# Substitutions in a minibinder for a bacterial sporulation protein

The target was a bacterial sporulation protein.

Target sequence: MTEDGILVHNGYTNKAQVRNVEGQAHTVEVTISKADYPETGQHIQDAIASGKPSVVTIARDGSKTNRANSLRGIKTKPSLDRDEWPMAMFAEGGNGASVRHINPSDNRGAGSAIGNALSDYPNGTIVKVIITD

Starting binder sequence: MEKVKKELIKEAKEAAKKLAKAGYSIAAEDAYELIKKLKKAKTKDEVFYLVDDFFEDEFQMGGIGKYVAPFYKLFLKEYKKFLKEKAKSQ

This is the structural model for those sequences.
Amino acid sequence: MTEDGILVHNGYTNKAQVRNVEGQAHTVEVTISKADYPETGQHIQDAIASGKPSVVTIARDGSKTNRANSLRGIKTKPSLDRDEWPMAMFAEGGNGASVRHINPSDNRGAGSAIGNALSDYPNGTIVKVIITD
Amino acid sequence: MEKVKKELIKEAKEAAKKLAKAGYSIAAEDAYELIKKLKKAKTKDEVFYLVDDFFEDEFQMGGIGKYVAPFYKLFLKEYKKFLKEKAKSQ
């Protein structure tokens, strides 16, 4: 692929971008692309459009309770994962979270990318999640 | 089946140790509970169902991807192999 093609596919990279910010309610921004994670990215956009938050708080100790609450009454489907927005790792997850059955590779790839990008930030960190095309 | 189960348990134990050391105690407990269930599992279907279910949950709970990467890679490799073998026998 030429440089005019703007495609570089060498090596291992984390597909979630993180940056520290100032002057906002949040202190961290995490960006993922729908080009990398089309189903997860679309789900998050749809959830935010329906009134779910784009600014979330890391709260890992509540993750099991949040996942149980968000998935209550939602059955698994063969070959699909139940994706949540907000994710269970955030305080805003749990009851009322948007749940969508999506491709497992997409779901787990995006979850890993976001989780790894945020792994060095403590509970209580306020994060804005940004989805790009 | 015993070789695949033994290797998955080994990697799950390593992941649990890393998670505990890094302070992810809930995920470490989940991994230890998974190991207990794996030791009791009697079929490859049961083994892969348990591990798949563990990963579906844990990637939504954040912060653990780098600590479970070898375990997840082994699971993906063996699960793809199992599904291919299962399709041939049908």
């Amino acid at each position: 692929m030429t440089e005019d093609g703007i495609l570089v596919h060498n090596g291992y990279t984390n597909k979630a971008q993180v940056r520290n910010v100032e002057g906002q309610a949040h202190t961290v921004e995490v960006t993922i692309s729908k080009a990398d994670y089309p189903e997860t990215g679309q789900h998050i956009q749809d959830a935010i459009a329906s009134g779910k938050p784009s600014v979330v708080t890391i709260a890992r100790d509540g993750s099991k309770t949040n996942r149980a609450n968000s998935l209550r009454g939602i059955k698994t489907k063969p070959s699909l994962d139940r994706d949540e927005w907000p994710m269970a790792m955030f305080a805003e997850g749990g009851n009322g979270a948007s749940v969508r059955h999506i491709n497992p590779s997409d779901n787990r790839g995006a979850g890993s990318a976001i989780g790894n990008a945020l792994s060095d930030y403590p509970n209580g960190t306020i994060v804005k999640v940004i989805i790009t095309d | 089946m015993e070789k695949v189960k033994k290797e998955l348990i080994k990697e799950a134990k390593e992941a649990a140790k890393k998670l505990a050391k890094a302070g992810y105690s809930i995920a470490a407990e989940d991994a230890y509970e998974l190991i207990k269930k794996l030791k009791k599992a009697k079929t490859k279907d049961e083994v892969f169902y348990l591990v798949d279910d563990f990963f579906e949950d844990e990637f939504q709970m954040g912060g653990i991807g780098k600590y479970v990467a070898p375990f997840y890679k082994l699971f993906l490799k063996e699960y793809k192999k199992f599904l291919k073998e299962k399709a041939k026998s049908q």

All structures and outcomes described here were computed predictions, not laboratory measurements.

## 1. E56Q

All told, the E56Q variant was predicted to bind more weakly than the starting sequence. Neither this design, with a neutral amide in helix 3, nor its parent settled into a reliable position on the target, so contacts could not explain the difference.

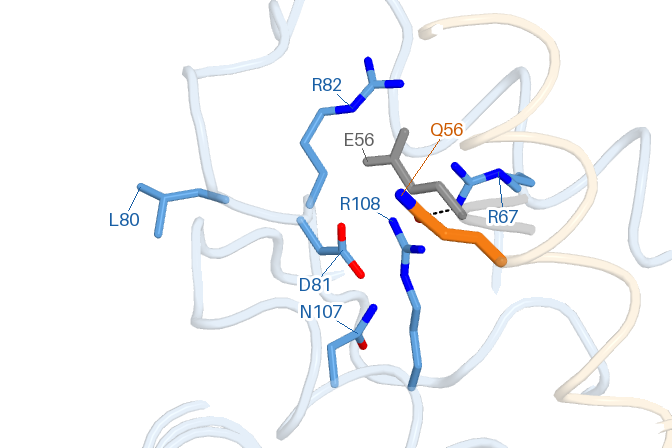
E56Q near target R67, D81 and R82, with the old side chain gray, the new one orange and target residues blue. Here and below, any dashes link polar atoms that lie close in one sampled model; the description keeps to bonds found in a majority of the models.

## 2. E58F

With E58F in place, the binder far outperformed the parent sequence in predicted binding, and the substitution was kept. F58 itself made no consistent contact with the target. Exchanging a charge for an aromatic ring may have helped indirectly, perhaps by steadying helix 3.

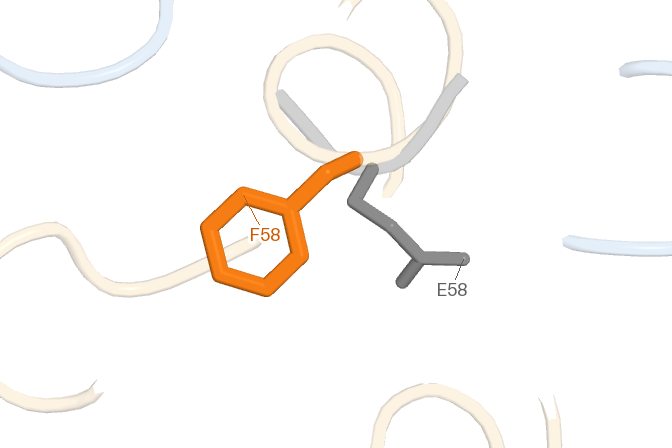
E58F, with no target residue close enough to be drawn.

## 3. M61L

With M61L, the binder was predicted to hold the target much less tightly. Leucine, like methionine, lay against target S63, K64 and R67. However, binder Q60 lost contact with target E84, while binder D30 met target K64. The branched side chain may have fitted less well than flexible methionine, displacing its neighbor.

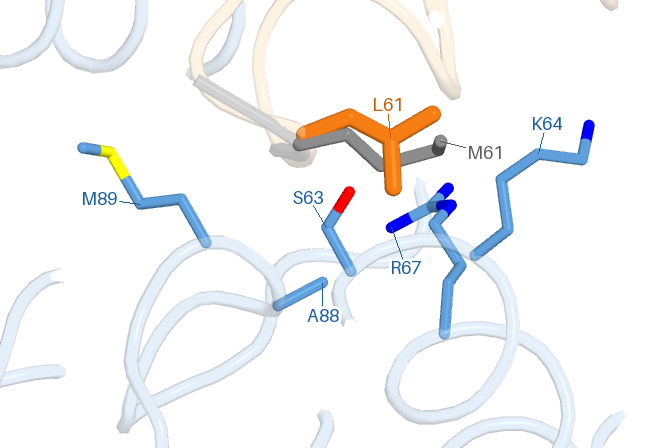
M61L beside target S63, K64 and R67.

## 4. D57N

The D57N variant was expected to bind about as strongly as its parent and was not adopted. A hydrogen bond replaced the salt bridge to target R67, and binder F59 and I64 lost touch with target G111 and G115, respectively. The charge seemed dispensable when side-chain length and a polar contact were preserved.

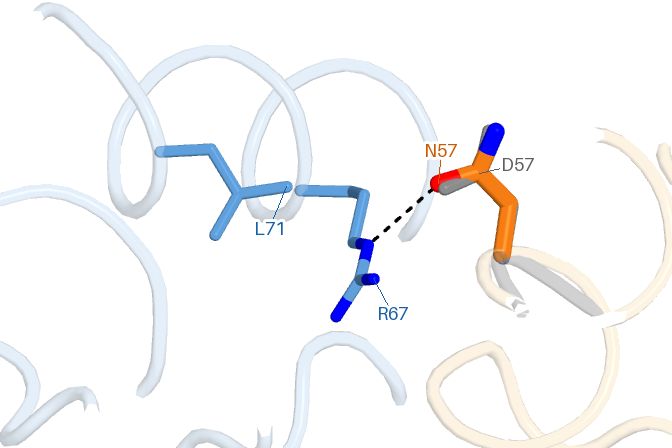
D57N near target R67 and L71.

## 5. E56D

With E56D in place, predicted binding fell far below that of the parent sequence. E56 had formed salt bridges with target R67 and R82 and a hydrogen bond to the R82 backbone, despite lying against like-charged target D81. Aspartate kept the charge but had less reach, and no reliable complex emerged.

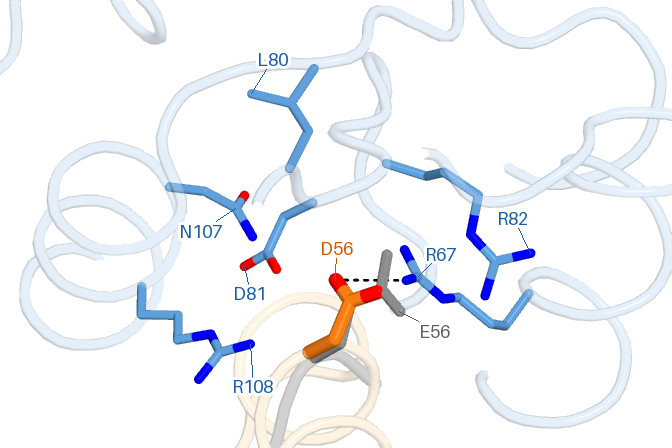
E56D near target R67, D81 and R82.

## 6. E56A

With E56A, modelled binding was much less tight. Alanine hydrogen-bonded to target R67 through its backbone but could not replace the salt bridges. Binder Q60 and I64 also parted from target E84 and G115, respectively, suggesting that the glutamate helped seat the wider interface.

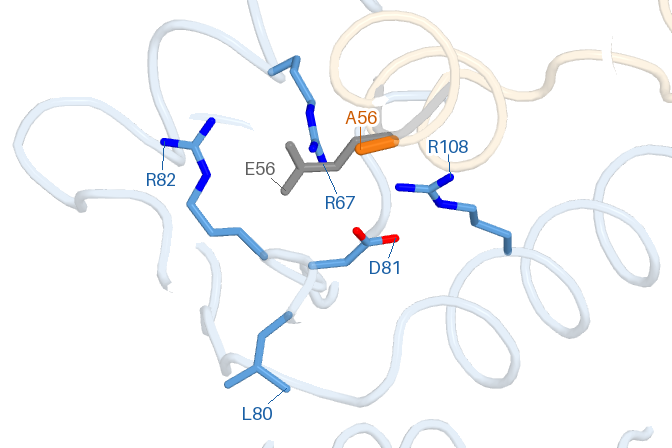
E56A near target R67, D81 and R82.

## 7. G62V

Overall, the G62V variant was predicted to bind more strongly, and it became the parent sequence. Glycine had only grazed target M89; valine grazed target G115 as well, while binder Y24 lost a hydrogen bond to the backbone of target S119. Such light contact explained little, though replacing glycine may have stiffened helix 3.

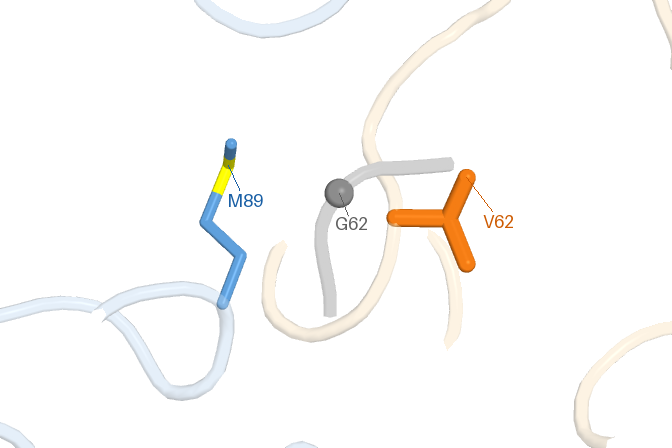
G62V beside target M89.

## 8. D57E

With D57E in place, the binder underperformed the parent sequence in predicted affinity. The longer side chain moved its salt bridge from target R67 to target K64, although it still touched R67. Binder E56 exchanged its backbone hydrogen bond to R67 for packing, and binder Q60 and M61 lost contact with that arginine. The extra length apparently disturbed the arrangement around it.

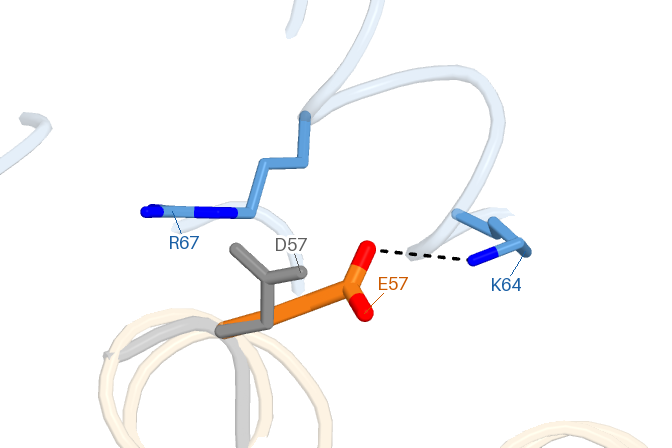
D57E beside target K64 and R67.

## 9. E56D

With E56D, now tested alongside V62, the binder was predicted to bind much less tightly. This time aspartate reproduced the glutamate's contacts with target R67, D81 and R82, and binder D53 added a salt bridge to R82. The contacts did not account for the loss, though a shorter side chain may have reached the same partners only with strain.

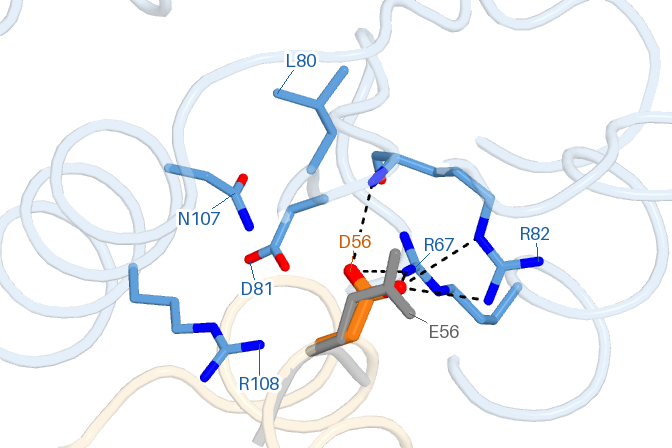
E56D beside target R67, D81 and R82.

## 10. I64V

On balance, the I64V variant had stronger predicted binding, and the substitution was carried forward. In the loop after helix 3, isoleucine had rested against target G115 and S119. Valine only brushed these and target N116, while binder K66 gained contact with N116. Less bulk may have let the start of helix 4 settle against the target.

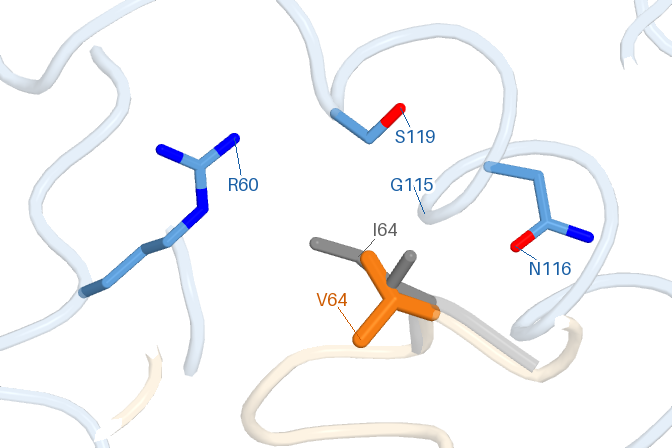
I64V beside target G115, N116 and S119.

## 11. P70Q

With P70Q in place, the binder roughly matched the parent sequence in predicted binding and was set aside. Neither residue at this helix 4 position engaged the target consistently. A new salt bridge between binder K80 and target E3 brought no evident benefit.

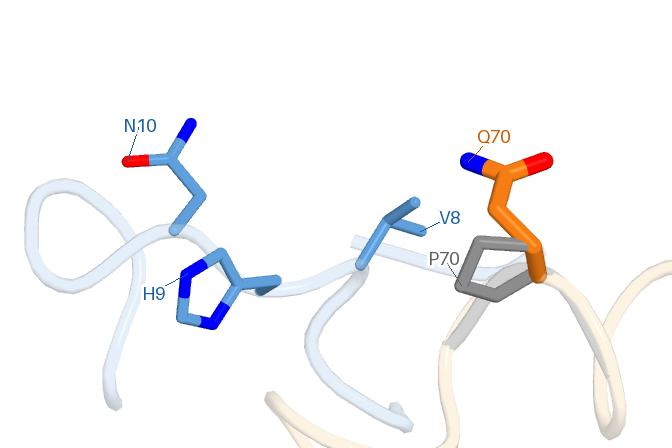
P70Q near target V8, H9 and N10.

## 12. V64F

With V64F, computed binding was far less tight. The ring pressed against target R60, G115 and S119, where valine had made only light contact, but binder Q60 lost touch with target E84. As with isoleucine, greater bulk here may have hindered the fit elsewhere.

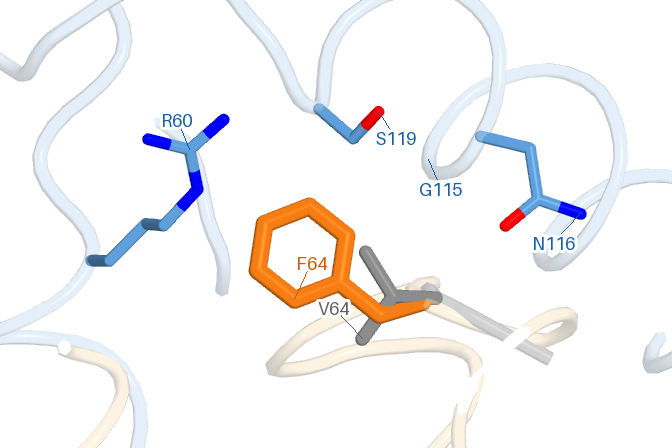
V64F beside target R60, G115 and S119.

## 13. Q60F

The Q60F variant was predicted to bind far more weakly. In helix 3, glutamine had lain against target R67 and E84 and hydrogen-bonded to target D83, N107 and the E84 backbone, while its own backbone bonded to those of target A88 and M89. Phenylalanine offered bulk without the amide's hydrogen bonds, and the binder found no dependable placement.

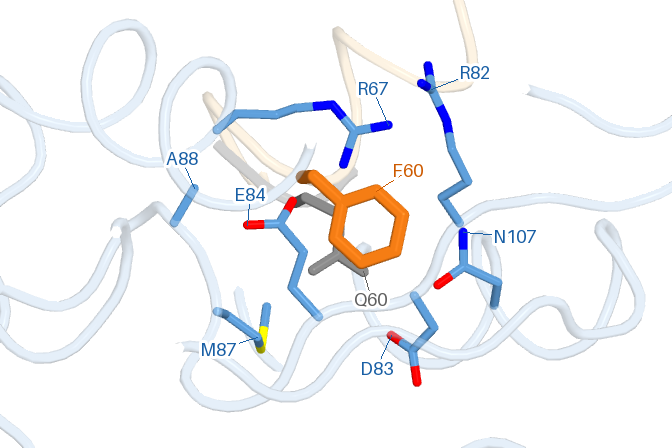
Q60F near target D83, E84 and N107.

## 14. G65V

With G65V in place, predicted affinity stayed about level, and the parent sequence was retained. Glycine's backbone had hydrogen-bonded to target S112 and N116. Valine kept the N116 bond and reached target I6 and Y12, and binder Y72 bonded to target D4. These gains may have been offset by hydrogen bonds lost at S112 and from binder Q60, M61 and K66.

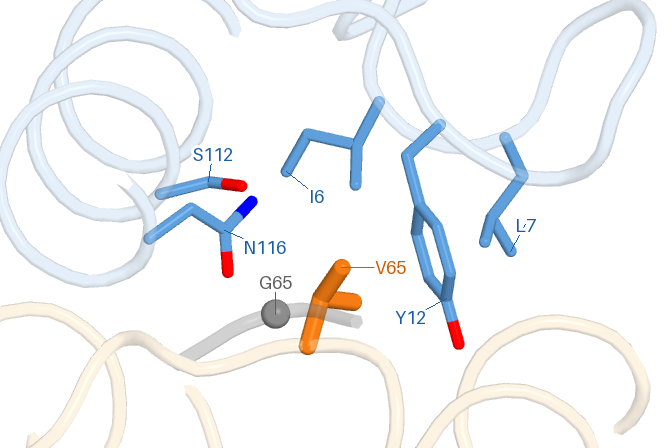
G65V near target I6, Y12, S112 and N116.

## 15. Q60E

With Q60E, the binder was expected to bind much less tightly. Glutamate retained contact with target R67 and the backbone bonds to target A88 and M89, but lost the amide's hydrogen bonds and placed a negative charge beside target D83 and E84. Repulsion and the missing hydrogen-bond donor probably both contributed.

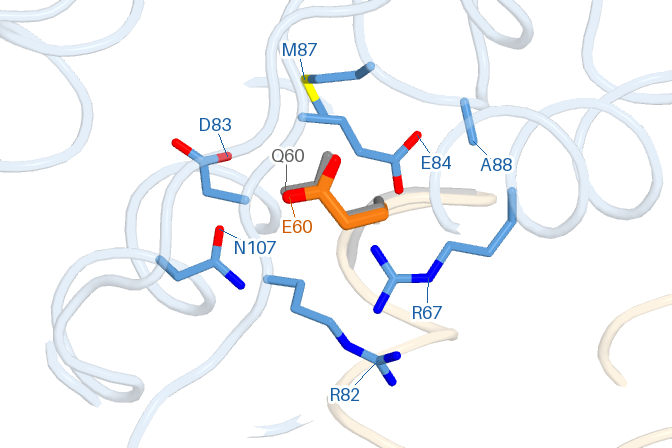
Q60E beside target R67, D83 and E84.

## 16. F75W

All told, the F75W variant showed little change in predicted binding and was not kept. Both rings at this helix 4 position only skimmed target R108. Binder F55 gained contact with that arginine, to no apparent advantage.

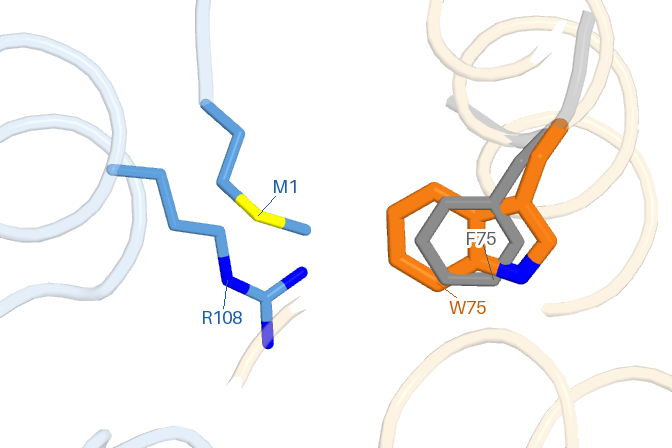
F75W near target M1 and R108.

## 17. D57E

With D57E in place, now alongside V64, the binder fell far short of the parent sequence in predicted affinity. The salt bridge again shifted from target R67 to K64. Binder E56 lost its backbone bond to R67, binder Q60 lost contact with it, and binder F59 left target G111.

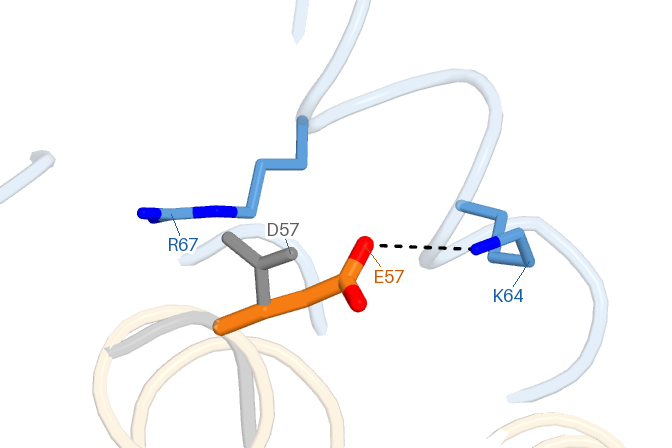
D57E beside target K64 and R67.

## 18. D57Q

With D57Q, modelled binding was much less tight. Glutamine touched target R67 without a salt bridge, and binder E56 again lost its backbone bond to that residue, while binder F59 left target G111. Since asparagine had been tolerated and glutamate had not, length seemed to matter more than charge.

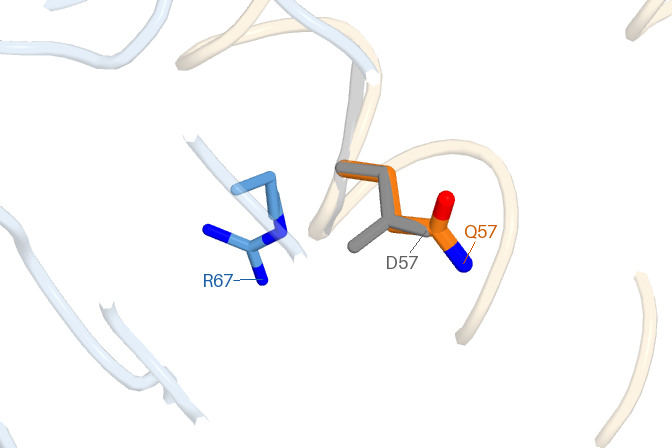
D57Q beside target R67.

## 19. Q60L

The Q60L variant was predicted to bind far more weakly, and no reliable complex formed. Leucine, although close to glutamine in size, could not supply side-chain hydrogen bonds to target D83, E84 or N107, which pointed to a need for the amide itself.

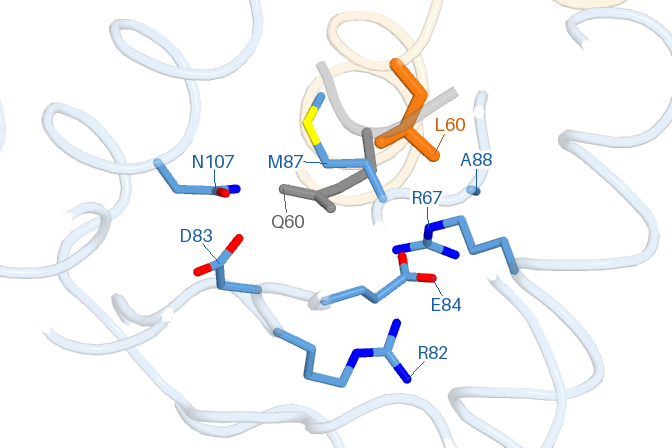
Q60L near target D83, E84 and N107.

## What the predictions favored

The best design combined E58F, G62V and I64V. It had a confidently modelled interface and far stronger predicted binding than the starting sequence.

Final binder sequence: MEKVKKELIKEAKEAAKKLAKAGYSIAAEDAYELIKKLKKAKTKDEVFYLVDDFFEDFFQMVGVGKYVAPFYKLFLKEYKKFLKEKAKSQ

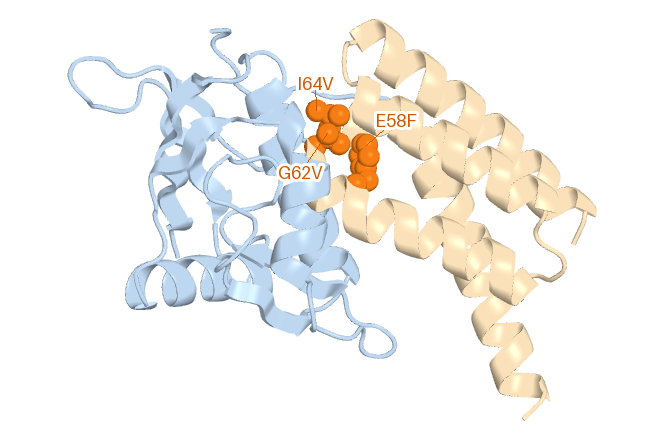
The final complex, with the target pale blue, the binder pale orange and the side chains that differ from the start as orange spheres.

The predictions favored an interface centered on binder helix 3, gathered around target R67. Position 56 called for glutamate, with the charge and reach to bridge target R67 and R82. Position 57 suited a short polar partner for R67, either aspartate or asparagine. Position 60 needed glutamine's neutral amide for target D83, E84 and N107, and position 61 preferred methionine to leucine against target S63, K64 and R67.

Around this core, binder D52, F59 and Y72 engaged target R108, binder D30 paired with target K64, and binder G65 and K66 bonded to the target helix bearing S112, N116 and S119. Of these, only G65 was varied, and it tolerated valine. The gains came from residues with little direct contact: phenylalanine at binder position 58 and valine at 62 and 64.

The predictions argued against shortening or neutralizing binder E56, lengthening D57, making Q60 acidic or hydrophobic, and adding bulk at position 64.